Researcher: The target is the DNA/RNA non-specific endonuclease from Deinococcus taeanensis: MAGTTTLTGKAAPAARTATCQGKVGNLDNPDGYDGGHLVGSQLGGWGRRANMVPQEQNFNRGNYAQIENQTAKCTPLTRSSLTYLARVTYLNLSTNTPSTWTLEPKLNGEVITRTFDNAPYGGPNGTTSRQQIVNWLISKGCV

The starting design is an 86-residue minibinder: MSKLEKIKKSLTEFFPSDKFKELVEEIIEILEENPELADNDEIELEPEIEEGEDGNPEIALSYRITFDEEGRPKGIEEVAEIIKIQ

The two are predicted to dock like this:
Amino acid sequence: MAGTTTLTGKAAPAARTATCQGKVGNLDNPDGYDGGHLVGSQLGGWGRRANMVPQEQNFNRGNYAQIENQTAKCTPLTRSSLTYLARVTYLNLSTNTPSTWTLEPKLNGEVITRTFDNAPYGGPNGTTSRQQIVNWLISKGCV
Amino acid sequence: MSKLEKIKKSLTEFFPSDKFKELVEEIIEILEENPELADNDEIELEPEIEEGEDGNPEIALSYRITFDEEGRPKGIEEVAEIIKIQ
Repeated sequence: MAGTTTLTGKAAPAARTATCQGKVGNLDNPDGYDGGHLVGSQLGGWGRRANMVPQEQNFNRGNYAQIENQTAKCTPLTRSSLTYLARVTYLNLSTNTPSTWTLEPKLNGEVITRTFDNAPYGGPNGTTSRQQIVNWLISKGCV
Repeated sequence: MSKLEKIKKSLTEFFPSDKFKELVEEIIEILEENPELADNDEIELEPEIEEGEDGNPEIALSYRITFDEEGRPKGIEEVAEIIKIQ
């Protein structure tokens, strides 16, 4: 990537105290948003501000939750390594609300990656992308 | 106004929340020590991963910031990764 410099630095600032999810959801919007975890609590994600962003509530409660629930079913696999990556993109830097959401579960070195809008259902392709992630996880034994 | 000053102003104006305050301060410090980096299109900070204790998972948070020709941030990516350790 031309013009990119990667620096080793400290972890992004974490909120020092637990944050109410409702407070995070309302940072930019009076309703319609939840305080969404980047990595859900079922997967070990903390309830601190650093792991929370405003998330459109239908996406959070529907397709996103379904992905998190299915990924959590990989946890009892005794000989498996599981990682879970969540990436959000902020295209409006005057807001706390990200524009897109990319999810990447990785199991035993194999990955699936899908990107969603921070919008109802995760955007126009969100339900299909959720189905693809969930079906992939099932195929790996995460049932 | 210098490109560094434009970047510092833009970062301050667009990241008012506590979440990004320390990130903005760190980026400004790096640019002051390495002013040539202000000419890059992107700056990426990758944190060290700390091993969990008492069964807690390891957590890594990282950021990538891209800039336009005038030094204004075009976007930020925030990445959270948790590794389940058995």

How does it sit?

Modeller: Every structure and outcome here is computed, and none is measured. The binder's first strand pairs with the target's backbone from Gly3 to Gly9, and its third strand pairs along target Leu82 to Tyr90. Its second helix rests against target Leu7 and Tyr90, while loops reach Trp46, Arg49 and Asn96. Each step is compared with the template, the best design so far.

Researcher: Binder Ile59, in a loop, leans on target Trp46. Would I59T hold the target more firmly?

Modeller: No, less firmly, by prediction. Threonine only grazes target Gly44, Gly45 and Trp46, and is probably too small and polar to cover the tryptophan.

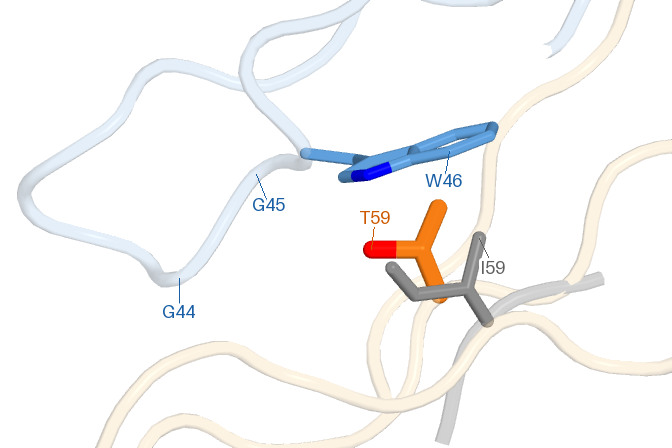
I59T beside target Gly44, Gly45 and Trp46, with the old side chain gray, the new orange and target residues blue. Each close-up shows one of several predicted models, with close polar atoms joined by dashes; a bond that most other predictions lack is treated as absent in the text.

Researcher: Binder loop residue Phe15 brushes target Leu93, and third-strand Glu78 touches target Leu38 and Val88 and hydrogen-bonds to Tyr90. True or false: F15I with E78K favors binding.

Modeller: False; the pair is predicted to disfavor it. The pose shifts, with new hydrogen bonds to target Ser94 and Ala50. Losing the Tyr90 bond may matter, but neither substitution is isolated.

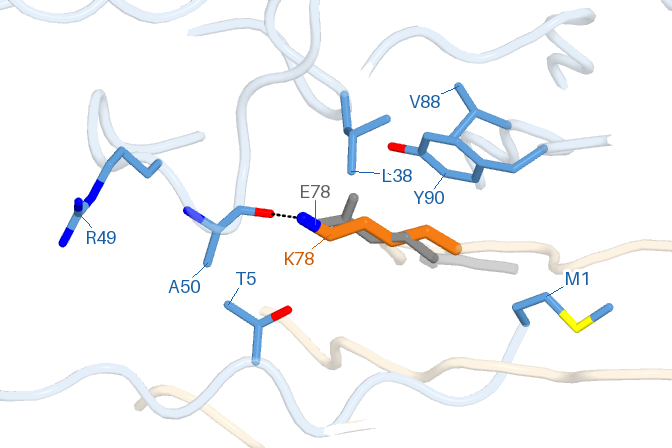
E78K with target Leu38, Ala50, Val88 and Tyr90.

Researcher: Binder loop residue Ser17 hydrogen-bonds to target Asn96, and first-strand Glu44 pairs with target Thr5 and Leu7. Does S17D with E44M bind less or more avidly?

Modeller: Less avidly, as modelled. Methionine keeps the pairing, while aspartate trades the Asn96 bond for a salt bridge to target Arg49, possibly a poor exchange.

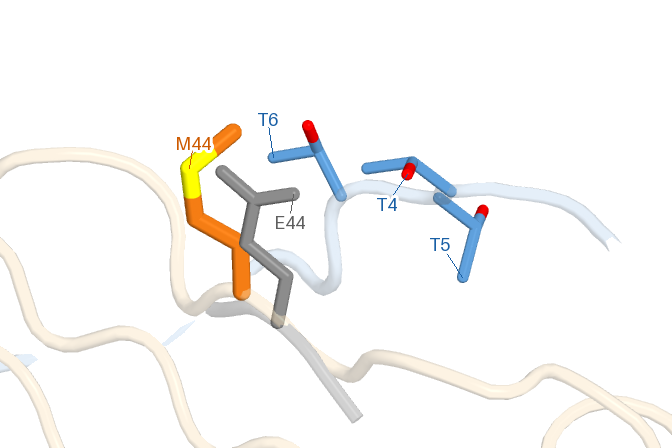
E44M with target Thr4, Thr5 and Thr6.

Researcher: Does E44Q alone, at that same paired position, leave binding unchanged?

Modeller: Yes, predicted binding is about the same, so the template stays. Glutamine keeps both backbone pairings, suggesting the charge is dispensable.

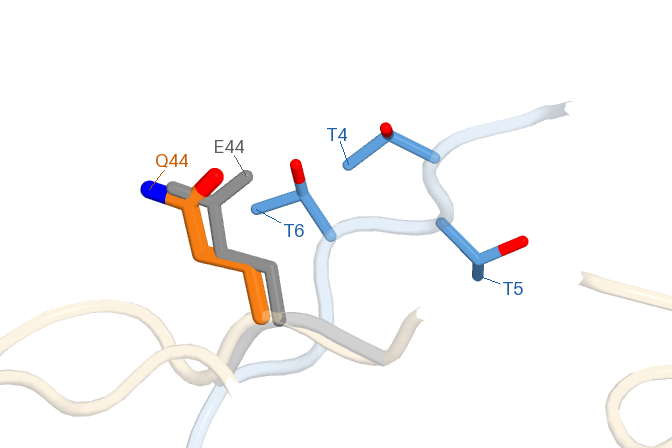
E44Q with target Thr4, Thr5 and Thr6.

Researcher: Binder Phe20, in the second helix, lies against target Tyr90. Is binding diminished with F20M?

Modeller: Yes, in the prediction. No reliable placement emerges, so a need for the aromatic ring is only an inference.

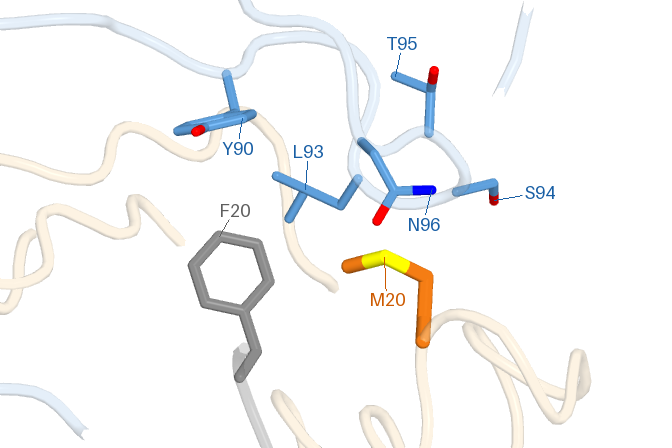
F20M laid onto the earlier pose, with target Tyr90 and Leu93.

Researcher: Binder loop residue Lys19 sits near the like-charged target Arg49 and hydrogen-bonds to the backbone of Ala50 and Met52. Would K19F grip more firmly?

Modeller: No, the expected grip is weaker, and the pose is uncertain. Phenylalanine removes the repulsion but cannot donate those bonds, which may cost more.

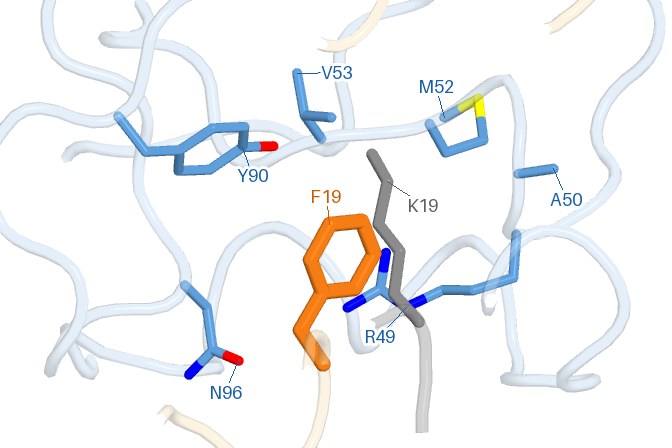
K19F with target Arg49, Ala50 and Met52.

Researcher: Binder loop residue Asn40 touches target Gly3 and hydrogen-bonds to Thr5. True or false: N40L favors binding.

Modeller: False; computed binding falls. The binder finds no dependable position, perhaps because leucine cannot supply that hydrogen bond.

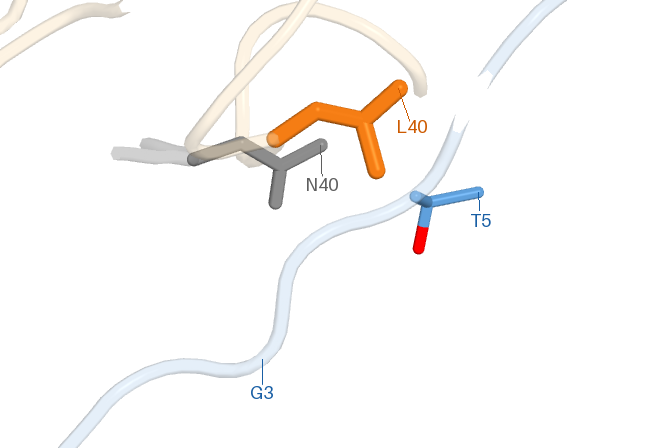
N40L with target Gly3 and Thr5.

Researcher: Binder Ile76, in the third strand, pairs with target Tyr90 and contacts Leu93. Does I76P bind less or more avidly?

Modeller: Far less avidly, by prediction, with no trustworthy pose. Proline lacks a backbone amide hydrogen and probably disrupts the strand.

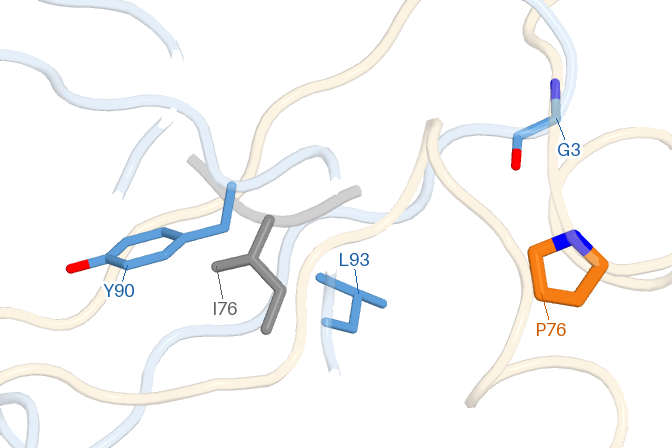
I76P laid onto the earlier pose, with target Tyr90 and Leu93.

Researcher: Binder Ile59 meets target Trp46, and binder Glu78 bonds to target Tyr90. Is binding diminished by I59Y with E78I?

Modeller: Yes, as modelled. Tyrosine adds contact with target Gly45 and a hydrogen bond to Asn51, while isoleucine touches Tyr90 without bonding. That lost bond is again a suspect, though either substitution could be responsible.

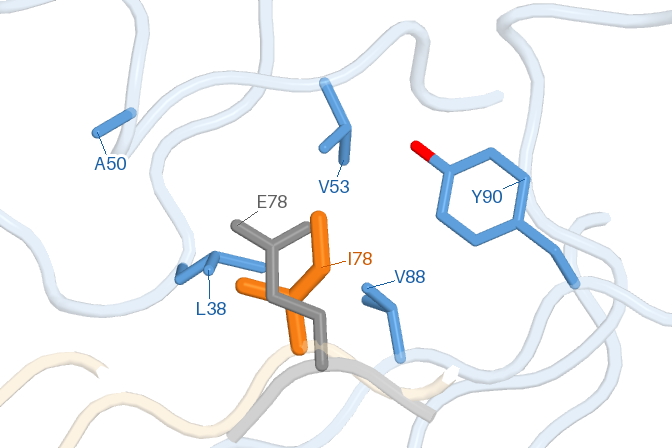
E78I with target Leu38, Val88 and Tyr90.

Researcher: Binder loop residue Asp41 makes a backbone bond with target Gly3. Does D41L leave binding unchanged?

Modeller: No, predicted binding goes down. Leucine hardly reaches Gly3 and the bond disappears, so aspartate may help shape this loop.

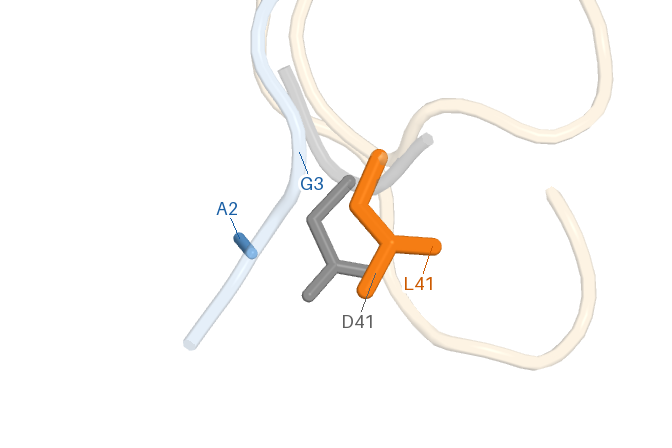
D41L with target Ala2 and Gly3.

Researcher: Binder Glu46, in the first strand, rests on target Thr6 and pairs with Leu7 and Gly9. Would E46I hold more firmly?

Modeller: Yes, far more firmly in the prediction, and it becomes the template. Its partners are unchanged, so contacts explain little, although binder Lys84 now touches target Leu43. Beta-branched isoleucine may steady the strand and suit threonine's methyl group.

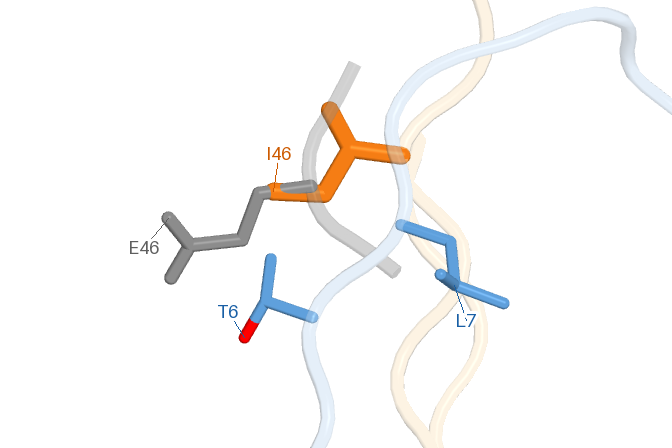
E46I with target Thr6 and Leu7.

Researcher: Binder Ala80, in the third strand, touches target Leu38 and pairs with Ala86. True or false: A80V favors binding.

Modeller: False; it is predicted to disfavor it strongly. Valine adds contact with target Val39, but binder Ile82 and Ile83 lose contacts with target Gly44 and Thr83. The extra bulk may lift the strand.

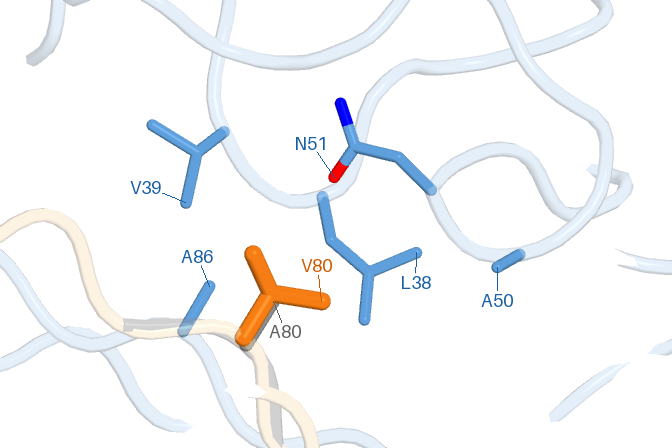
A80V with target Leu38, Val39 and Ala86.

Researcher: Binder Ile30, in the second helix, touches target Leu7, and binder Ile59 now meets target Gly45, Trp46 and Asn51. Does I30F with I59V bind less or more avidly?

Modeller: Far less avidly, as computed. Phenylalanine adds target Thr5, while valine keeps only Trp46. Shrinking position 59 may hurt again, but the larger helix residue could also contribute.

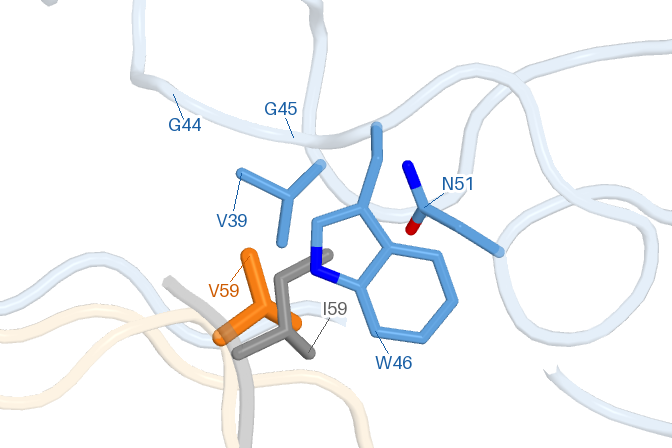
I59V with target Gly45, Trp46 and Asn51.

Researcher: In the binder's third strand, Gly75 has no lasting contact, and Gln86 bonds to the backbone of target Thr75, Arg79 and Ser80. Is binding diminished by G75H with Q86N?

Modeller: No, predicted binding is enhanced, and both join the template. Histidine only skims target Thr89, while asparagine keeps those bonds and adds one to target Leu77. The shorter amide may fit that loop better, though the credit cannot be assigned.

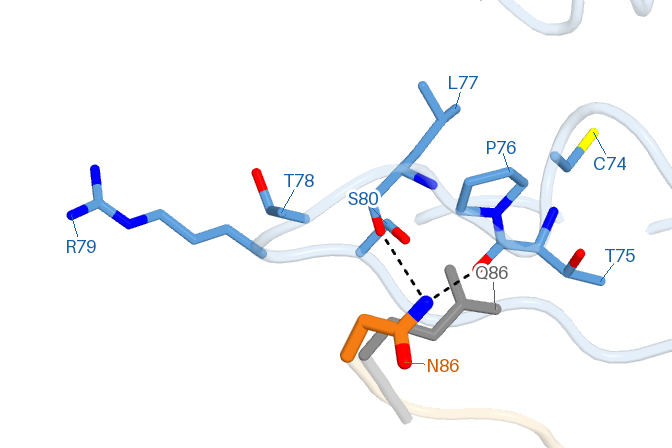
Q86N with target Thr75, Leu77, Arg79 and Ser80.

Researcher: Binder Lys84, in the third strand, bonds to target Leu43's backbone, touches Thr75 and pairs with Leu82. Does K84H leave binding unchanged?

Modeller: Yes, roughly, as modelled, so lysine stays. Histidine keeps both bonds and lies against Thr75 and Leu82, apparently an adequate replacement.

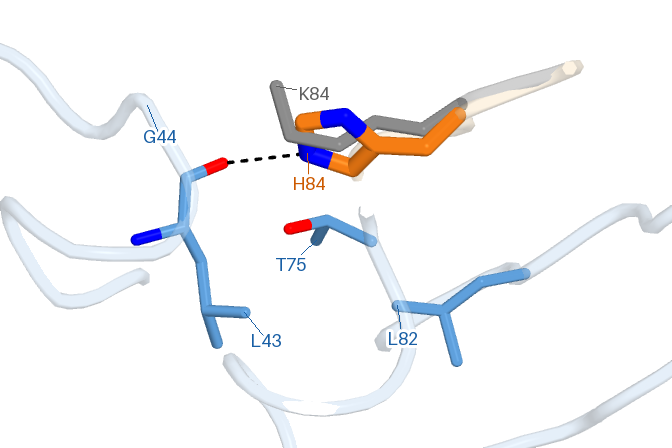
K84H with target Leu43, Thr75 and Leu82.

Researcher: Binder Asn40 still bonds to target Thr5, and Arg64, in the binder's second strand, has no consistent target partner. Would N40L with R64T hold more firmly?

Modeller: No, less firmly, by prediction. Leucine touches target Gly3 and Thr5 without the hydrogen bond. That fits the setback from N40L alone, though R64T may contribute.

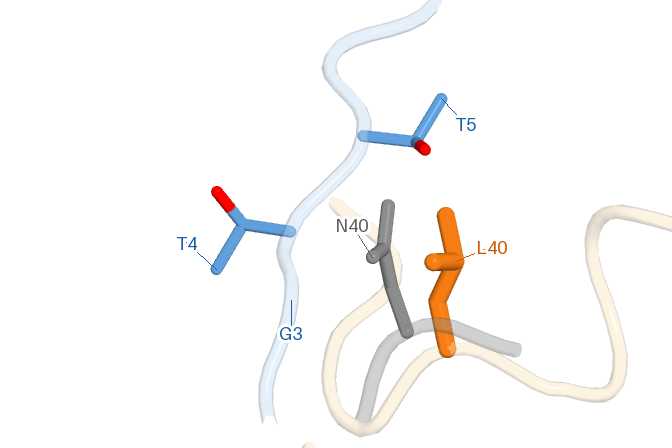
N40L with target Gly3, Thr4 and Thr5.

Researcher: Back at binder Lys84, beside target Leu43 and Thr75, true or false: K84F favors binding.

Modeller: False; expected binding is about the same, and the template stands. Phenylalanine loses the Leu43 hydrogen bond but retains packing and backbone pairing, which seem sufficient here.

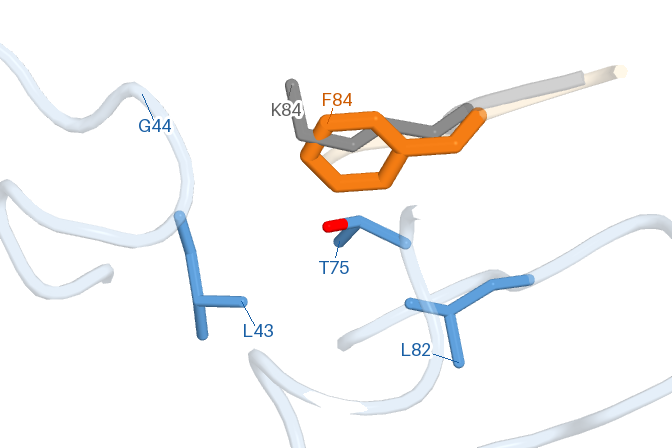
K84F with target Leu43, Thr75 and Leu82.

Researcher: Binder Glu42, in the first strand, pairs with target Gly3 and Thr5 and bonds to Thr4, while binder Ala80 touches target Leu38. Does E42F with A80V bind less or more avidly?

Modeller: Far less avidly, in the prediction. Phenylalanine keeps no stable contact, and valine presses against target Leu38, Val39 and Asn51. A80V alone is already very costly, so E42F's share is unclear.

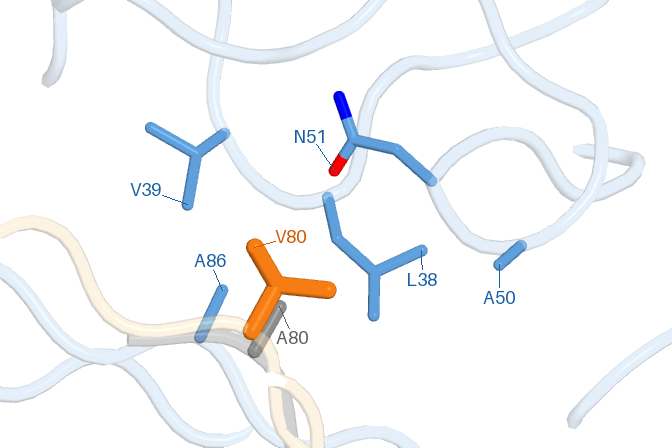
A80V with target Leu38, Val39 and Asn51.

Researcher: Binder Glu77, in the third strand, forms a salt bridge with target Arg87. Is binding diminished with E77L?

Modeller: Yes, greatly, as computed. The binder adopts a different pose, with leucine pairing with target Leu7. The salt bridge probably helps specify which strands meet.

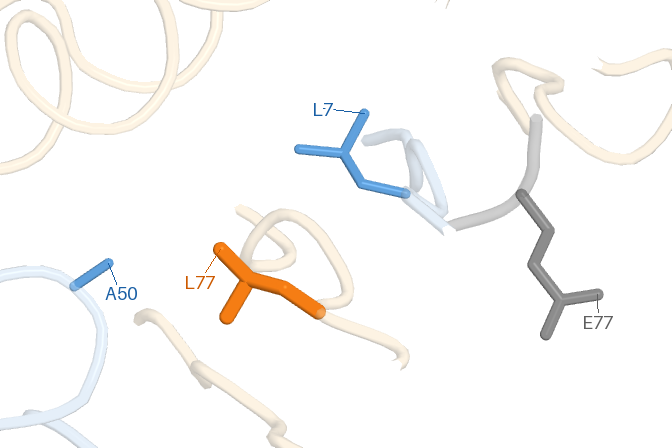
E77L with target Leu7 and Ala50, the old binder laid onto the new pose.

Researcher: Which design comes out best overall?

Modeller: The one carrying E46I, G75H and Q86N, predicted to bind far better than the start, with a confidently modelled interface: MSKLEKIKKSLTEFFPSDKFKELVEEIIEILEENPELADNDEIELIPEIEEGEDGNPEIALSYRITFDEEGRPKHIEEVAEIIKIN

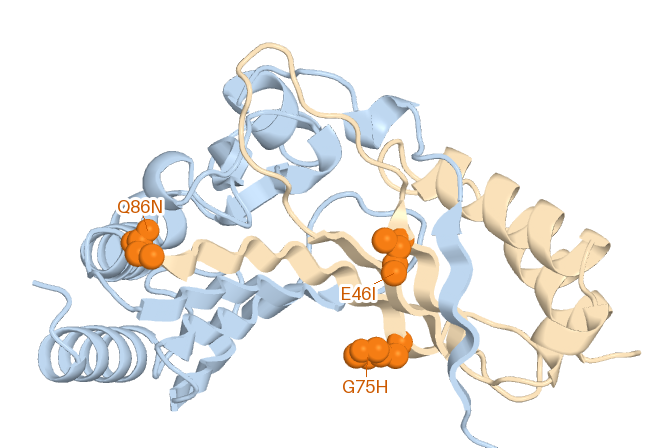
The final complex, target pale blue and binder pale orange, with side chains that differ from the start as orange spheres.

Researcher: What does this target want from a binder?

Modeller: The predictions favor two binder strands paired with the target's backbone. On the first, they favor isoleucine at 46 against target Thr6. On the third, they favor Ile76, a small Ala80, an acidic Glu77 facing target Arg87, and probably Glu78 bonding to target Tyr90. Binder His75 and Asn86 are supported only as a pair.

Around those strands, they favor hydrophobic binder Phe20 and Ile59 against target Tyr90 and Trp46, and polar Lys19, Asn40 and Asp41 in the binder's loops. Binder position 44 tolerates glutamine, and 84 tolerates histidine or phenylalanine. They disfavor proline at 76, extra bulk at 80, a smaller residue at 59, and hydrophobic replacements for those polar loop residues or the salt bridge.